Designing a minibinder against a RimM PRC barrel protein

An arginine on a loop offers a long, positively charged side chain beside a patch of aromatic and aliphatic residues. This site belongs to the target, the ribosome maturation factor RimM PRC barrel domain-containing protein from Atopobiaceae. The binder is a helical protein of 84 residues. All structures here are computer models, and every binding outcome is a prediction drawn from them.

Target sequence: MDRYRIIASVDKPRGAKGGVVCCPVDGLPLLLQPGMALWIVPPTLRGPRQVEVRSTKDGPRGQQVRLSGIDDLSAAEKIAGRYLLAREADLPGDLLLHDPQALVGLKVVDATLGDLGSISAVMSGPAQDVWEIQGPYGTVLVPAVSEFLVQADDDLITMDLPSGLVEASR

Starting binder: GLSPAGRLSQEKRELETATPYVVLLIYIEERLDELIHLRYDPEWIAISRGIDALFDAVGRGEDPDDVYRRIQRLKARIEAFRNR

Here is the predicted structure of the unmutated complex.
């Protein structure tokens, strides 16, 4: 059975042709892309249950989006305030790396060094986010990049860090 | 009425309640779609309408235990139809 995740809210209509403004939830990045299949939660009565992203335009608050079957202001108004559910397989594999509310408190294990401790903070950087980890090696700073990620579960993150990175972070 | 904070808490609870049932309904809709070559059979049509009604029931916030039982009955109905 495939896994699903709420990735955005529909904030409000935009324009007369069915456009909407969608905002990411849970600290997620802007994830909507043309061709992506989404489900509206909670479902609307006799409205489209599944939609496809037709176009996006990134903005300061989220994305301006056109969705299949949402073709006028009335249709956009019916979905305003609802949420967009995506199949996790359609999302970038590194999605977890950027959700501070999901990350803080999670345990981190390195493939070579073992237990690194738990994430205490997620810090924004100019190129990528950085995780602050408190544990047996003290405070360790780890760039939040998919190249280091082996596996991420709800309870545990497994990393494969470059040799010496933990020592350099001290 | 509810305060702004109270409305946000209620919306979060409604989302958390609805999402698992939407996921189950997506699953059973996919099981019916495996039988799309039979889409003109009255049983296929009846099951498809049952799925629509359950999406509506979830959207209306109907009793989760009742919705779950109806989903399970519909799953069994699809399997019986598949083996017919």
């Amino acid at each position: 059975m495939d896994r699903y995740r709420i990735i955005a809210s529909v904030d409000k209509p935009r324009g007369a042709k069915g456009g909407v403004v969608c905002c990411p939830v849970d600290g997620l990045p802007l994830l909507l892309q043309p061709g992506m299949a989404l489900w509206i939660v909670p479902p609307t009565l006799r409205g489209p249950r599944q939609v496809e992203v037709r176009s996006t335009k990134d903005g300061p608050r989220g994305q301006q989006v056109r969705l299949s079957g949402i073709d006028d202001l009335s249709a956009a108004e019916k979905i305003a305030g609802r949420y967009l559910l995506a199949r996790e397989a359609d999302l970038p594999g590194d999605l977890l790396l950027h959700d501070p509310q999901a990350l803080v408190g999670l345990k981190v294990v390195d493939a070579t060094l073992g237990d690194l401790g738990s994430i205490s903070a997620v810090m924004s950087g100019p190129a990528q986010d950085v995780w602050e980890i408190q544990g047996p090696y003290g405070t360790v700073l780890v760039p939040a990049v998919s190249e280091f990620l082996v596996q991420a579960d709800d309870d545990l993150i497994t990393m494969d860090l470059p040799s010496g990175l933990v020592e350099a972070s001290r | 009425g509810l305060s702004p904070a109270g409305r946000l808490s209620q919306e979060k609870r409604e989302l958390e309640t609805a999402t698992p049932y939407v996921v189950l309904l997506i699953y059973i809709e996919e099981r019916l779609d495996e039988l799309i070559h039979l889409r003109y059979d009255p049983e296929w049509i009846a099951i498809s309408r049952g799925i629509d009604a359950l999406f509506d029931a979830v959207g209306r916030g109907e009793d989760p235990d009742d919705v779950y039982r109806r989903i399970q009955r519909l799953k069994a109905r699809i399997e019986a139809f598949r083996n017919r």

The arginine is target R49, which forms salt bridges with binder E29 and D52. The binder's first helix lies against the target's strand residues Y4, W39, V41 and Y83, while its second meets the loop residues P43 and L45. Edits are always made to the binder, and each mutant is compared with the best design so far, the incumbent.

When D56H/G59T is introduced, the predicted complex is much weaker, with no reliable binding geometry. In the incumbent, D56 rests against target L45, and G59 grazes target P42 and P43. Both sit on the second helix. Threonine adds a branched side chain where glycine has none and may crowd the prolines, although the histidine could also be responsible.

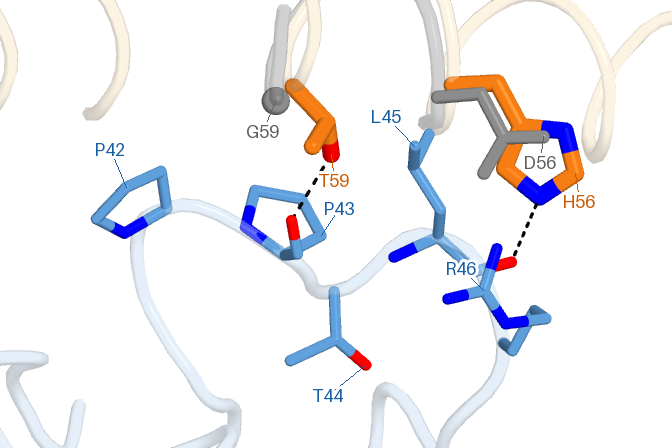
D56H/G59T near target P42, P43 and L45, with old side chains in gray, new ones in orange and target residues in blue. In every panel, a dashed line is a polar contact in that particular model; the text counts only contacts that most of the models share.

The mutant A18M/L24A/I26T is strongly destabilizing for modeled binding and finds no dependable pose. On the first helix, A18 and L24 only brush target V41 and M1, respectively, whereas I26 packs against target Y4 and W39. A smaller, polar threonine plausibly covers those rings less well, but its effect cannot be separated from the other edits.

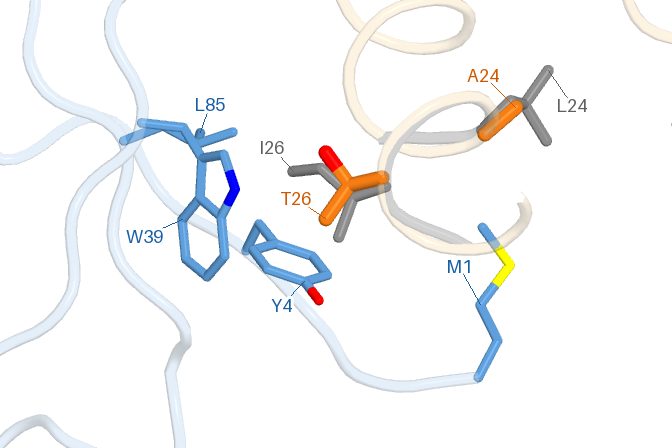
I26T and L24A, laid onto the incumbent's pose, near target M1, Y4 and W39.

Predicted affinity rises sharply following Y21L/D33N, and this mutant becomes the incumbent. Neither first-helix position makes steady contact with the target before or after, so direct contacts do not explain the gain. Removing a negative charge or changing the binder's own packing might contribute. In this new incumbent, binder E30 also forms a hydrogen bond with target Y4.

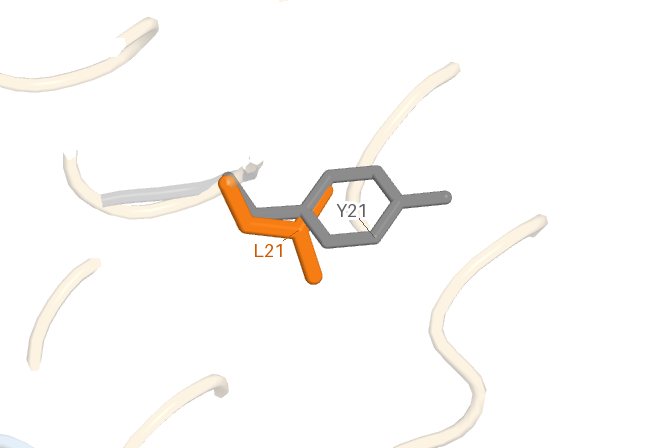
Y21L, with no target residue close enough to be drawn.

With L8A/E16A, the computed complex is about as tight as before, and the incumbent stays. Both positions lie on the first helix and have no lasting target contact in either form. Alanine suits a helix, and the longer side chains appear dispensable here.

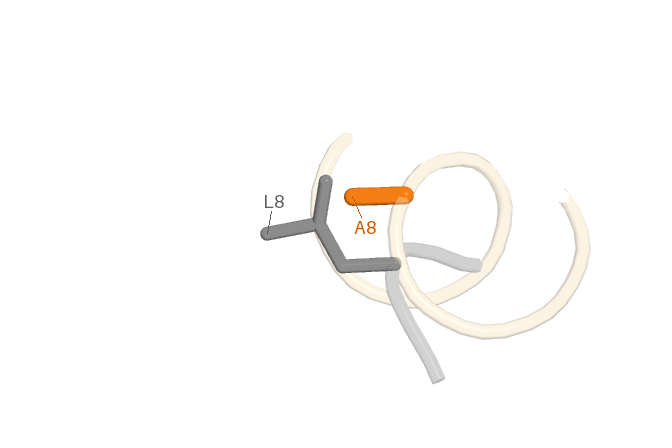
L8A, with no target residue within drawing range.

The verdict on F55W/V58E is neutral for predicted binding, so it is not kept. On the second helix, tryptophan takes over the packing of F55 against target P43 and R49, and glutamate touches P43 as valine did. Elsewhere, binder L24 gains contact with target M1, while binder E30 loses its bond to target Y4 and binder D56 leaves target L45. Either aromatic ring offers a flat face to proline and arginine, which may explain the tolerance.

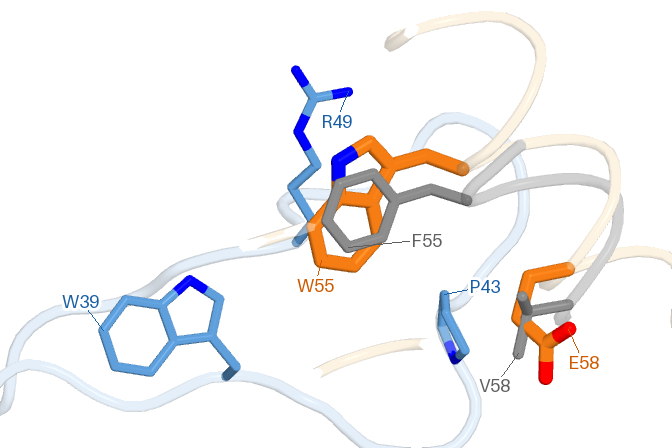
F55W/V58E beside target W39, P43 and R49.

Expected affinity falls steeply following L15I/E29A/F55R, and the model settles on no clear pose. In the incumbent, L15 packs against target V41 and Y83, while E29 and F55 both engage target R49. Alanine removes a salt bridge to that arginine, and R55 replaces a neighboring ring with a like charge. Either could be costly, as could the altered branching at position 15.

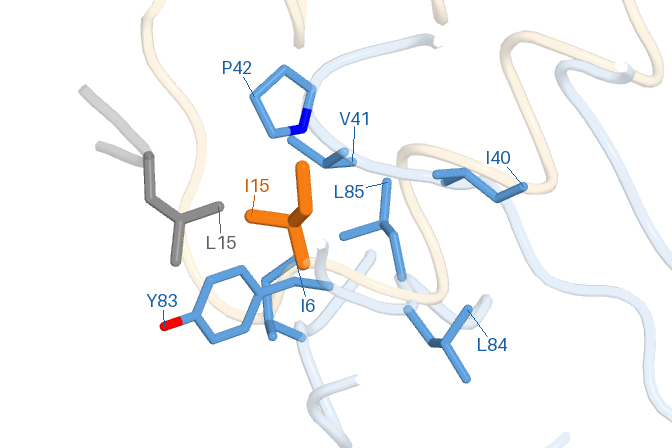
L15I, overlaid on the incumbent's pose, near target V41, Y83 and L85.

When E29F/E30K is introduced, the modeled complex is far weaker and its arrangement uncertain. These adjacent first-helix glutamates pair with target R49 and R87, respectively. E30 also bonds to target Y4 and sits near the like charge of target D2. Neither replacement can pair with an arginine, and lysine may be repelled by R87.

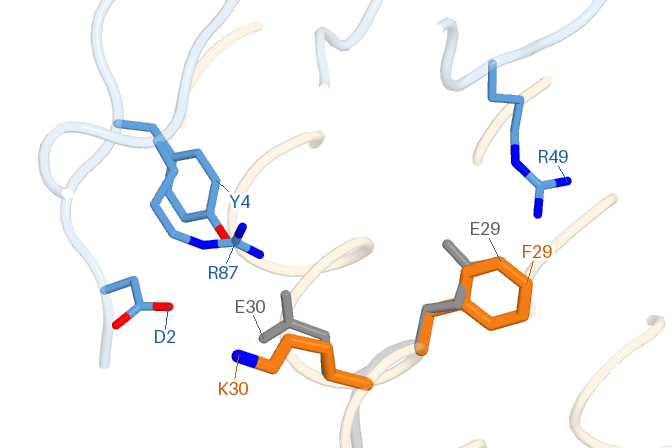
E29F/E30K, placed on the incumbent's pose, with target D2, Y4, R49 and R87.

The combination V23Y/E30L/G59F is markedly destabilizing in the prediction, leaving no trustworthy pose. Binder V23 ordinarily packs on target Y4, and G59 lies close to target P42 and P43. Large rings may not fit at either place, while leucine cannot make the polar contacts of E30. The three possibilities remain entangled.

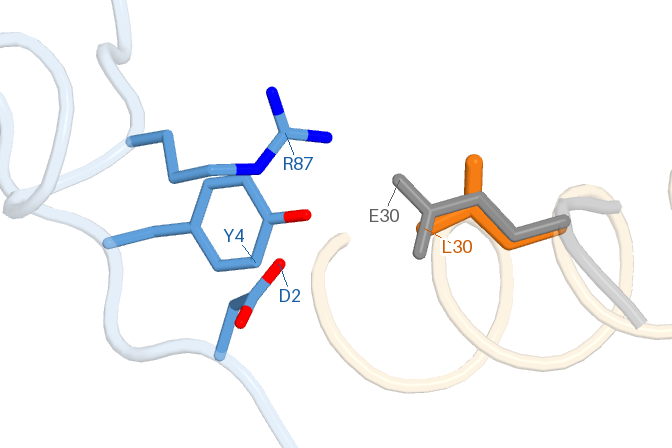
E30L, laid onto the incumbent's pose, near target D2, Y4 and R87.

Computed affinity drops greatly following L24Y/E29K/E30A, again without a well-defined complex. Tyrosine enlarges a side chain that only skims target M1. The other edits remove the acidic partners of target R49 and R87, and K29 would bring a positive charge toward R49, a plausible source of repulsion.

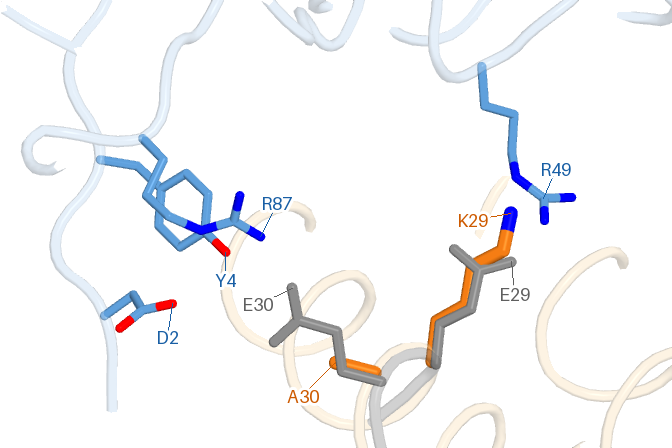
E29K and E30A, overlaid on the incumbent's pose, with target D2, Y4, R49 and R87.

With E11Q/E30Q, the predicted complex is essentially no different, and the incumbent stands. Position 11, on the first helix, has no steady target contact either way. Q30 keeps the hydrogen bond to target Y4 but gives up both the salt bridge with target R87 and the unfavorable pairing with target D2. Those changes may offset each other. A negative charge at position 30 thus appears optional, so its loss alone is unlikely to explain the earlier setbacks.

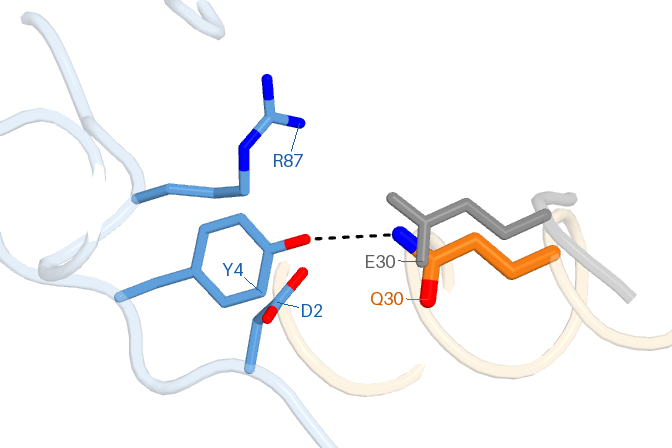
E30Q beside target D2, Y4 and R87.

The pair I26Y/E30Y is strongly destabilizing for computed binding. The binder adopts a different pose, in which Y26 packs on target R3 and Y4 instead of Y4 and W39. Y30 exchanges the glutamate's polar contacts for packing on target I6 and Y83. The shift suggests that the original arrangement cannot accommodate both rings.

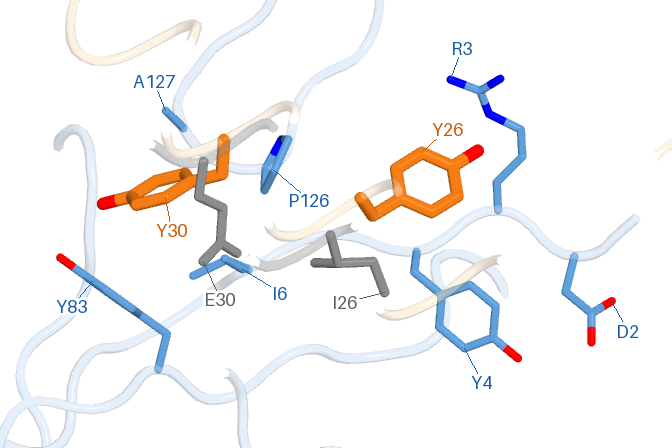
I26Y/E30Y, with the incumbent laid onto the new pose, near target R3, Y4, I6 and Y83.

Predicted affinity decreases heavily following I26L/E29K/E30R, and no convincing pose emerges. Leucine preserves the hydrophobicity of I26 but changes the shape presented to target Y4 and W39. The two charge reversals, which would face target R49 and R87, seem the likelier cause, though this mutant does not isolate them.

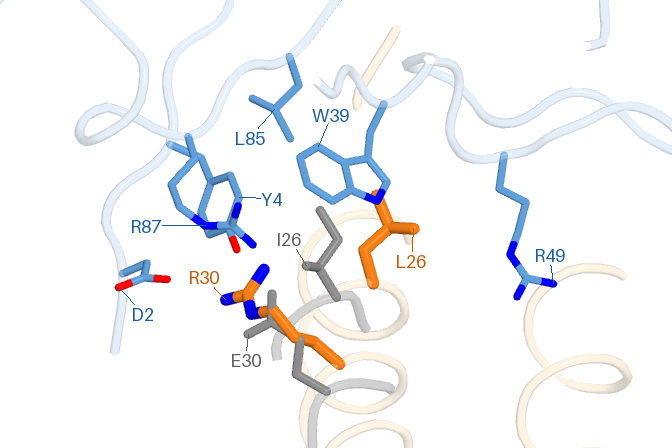
I26L and E30R, placed on the incumbent's pose, with target Y4, W39, R49 and R87.

When P20R/S48K/I78N is introduced, the modeled complex is tighter, and this mutant becomes the incumbent. Positions 20 and 78, on the first and third helices, make no steady target contact before or after. On the second helix, S48 had none either, but K48 approaches the like charge of target R49, which would not be expected to help. Binder T19 now packs on target L85, and binder E30 loses its bond to target Y4. Removing the proline may let the first helix seat T19 better, but no single edit can be credited.

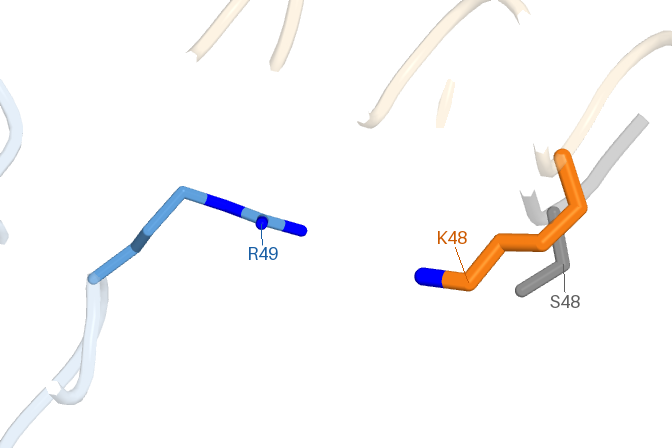
S48K near target R49.

The mutant T19F/V23M/F55Y proves severely destabilizing for predicted binding. F19 keeps the contact with target L85 and adds target Y4, M23 still packs on Y4, and Y55 still meets target P43 and R49. These contacts do not account for the loss. Since position 55 tolerated tryptophan, crowding around Y4 is one possibility, though the new hydroxyl cannot be excluded.

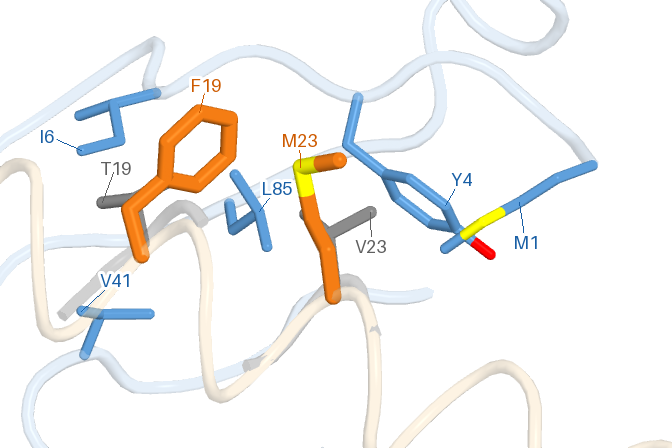
T19F and V23M near target Y4, V41 and L85.

Expected affinity declines sharply following K12L/I26Y, with no reliable pose. Binder K12, on the first helix, makes only glancing contact with target Q101, whereas I26 nestles against target Y4 and W39. Both mutants containing Y26 fare badly, suggesting a poor fit for the ring, although each carries a second edit.

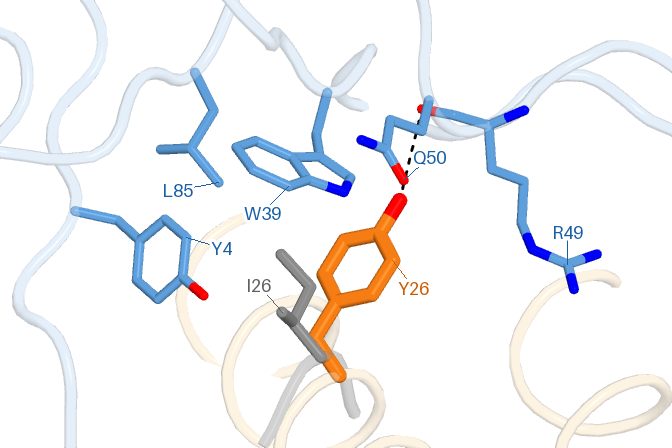
I26Y, laid onto the incumbent's pose, near target Y4, W39 and L85.

The best design overall combines Y21L/D33N with P20R/S48K/I78N. It is predicted to bind far better than the starting binder, with a confidently modeled interface.

Final binder: GLSPAGRLSQEKRELETATRLVVLLIYIEERLNELIHLRYDPEWIAIKRGIDALFDAVGRGEDPDDVYRRIQRLKARNEAFRNR

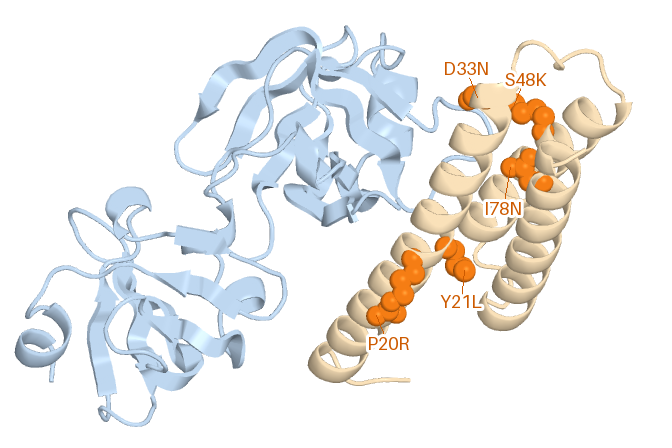
The final complex, with the target in pale blue, the binder in pale orange and side chains that differ from the start as orange spheres.

For this target, the predictions favor compact, largely nonpolar side chains along the binder's first helix: L15 on target Y83, T19 on L85, V22 on V41 and P43, V23 on Y4, and I26 on Y4 and W39. Binder Y27 covers target M1, while binder D56 and R60 rest on target L45. Around target R49, they favor acids at binder positions 29 and 52 and an aromatic ring at 55, either phenylalanine or tryptophan, which also covers target P43. Binder position 30 accepts glutamate or glutamine.

The models argue against positive charge at binder positions 29 and 30, replacing I26, and adding bulk at 19, 23 or 59, though all these warnings come from combined edits. Both predicted gains leave the original packing residues and salt-bridging acids in place and alter positions that had no steady contact with the target.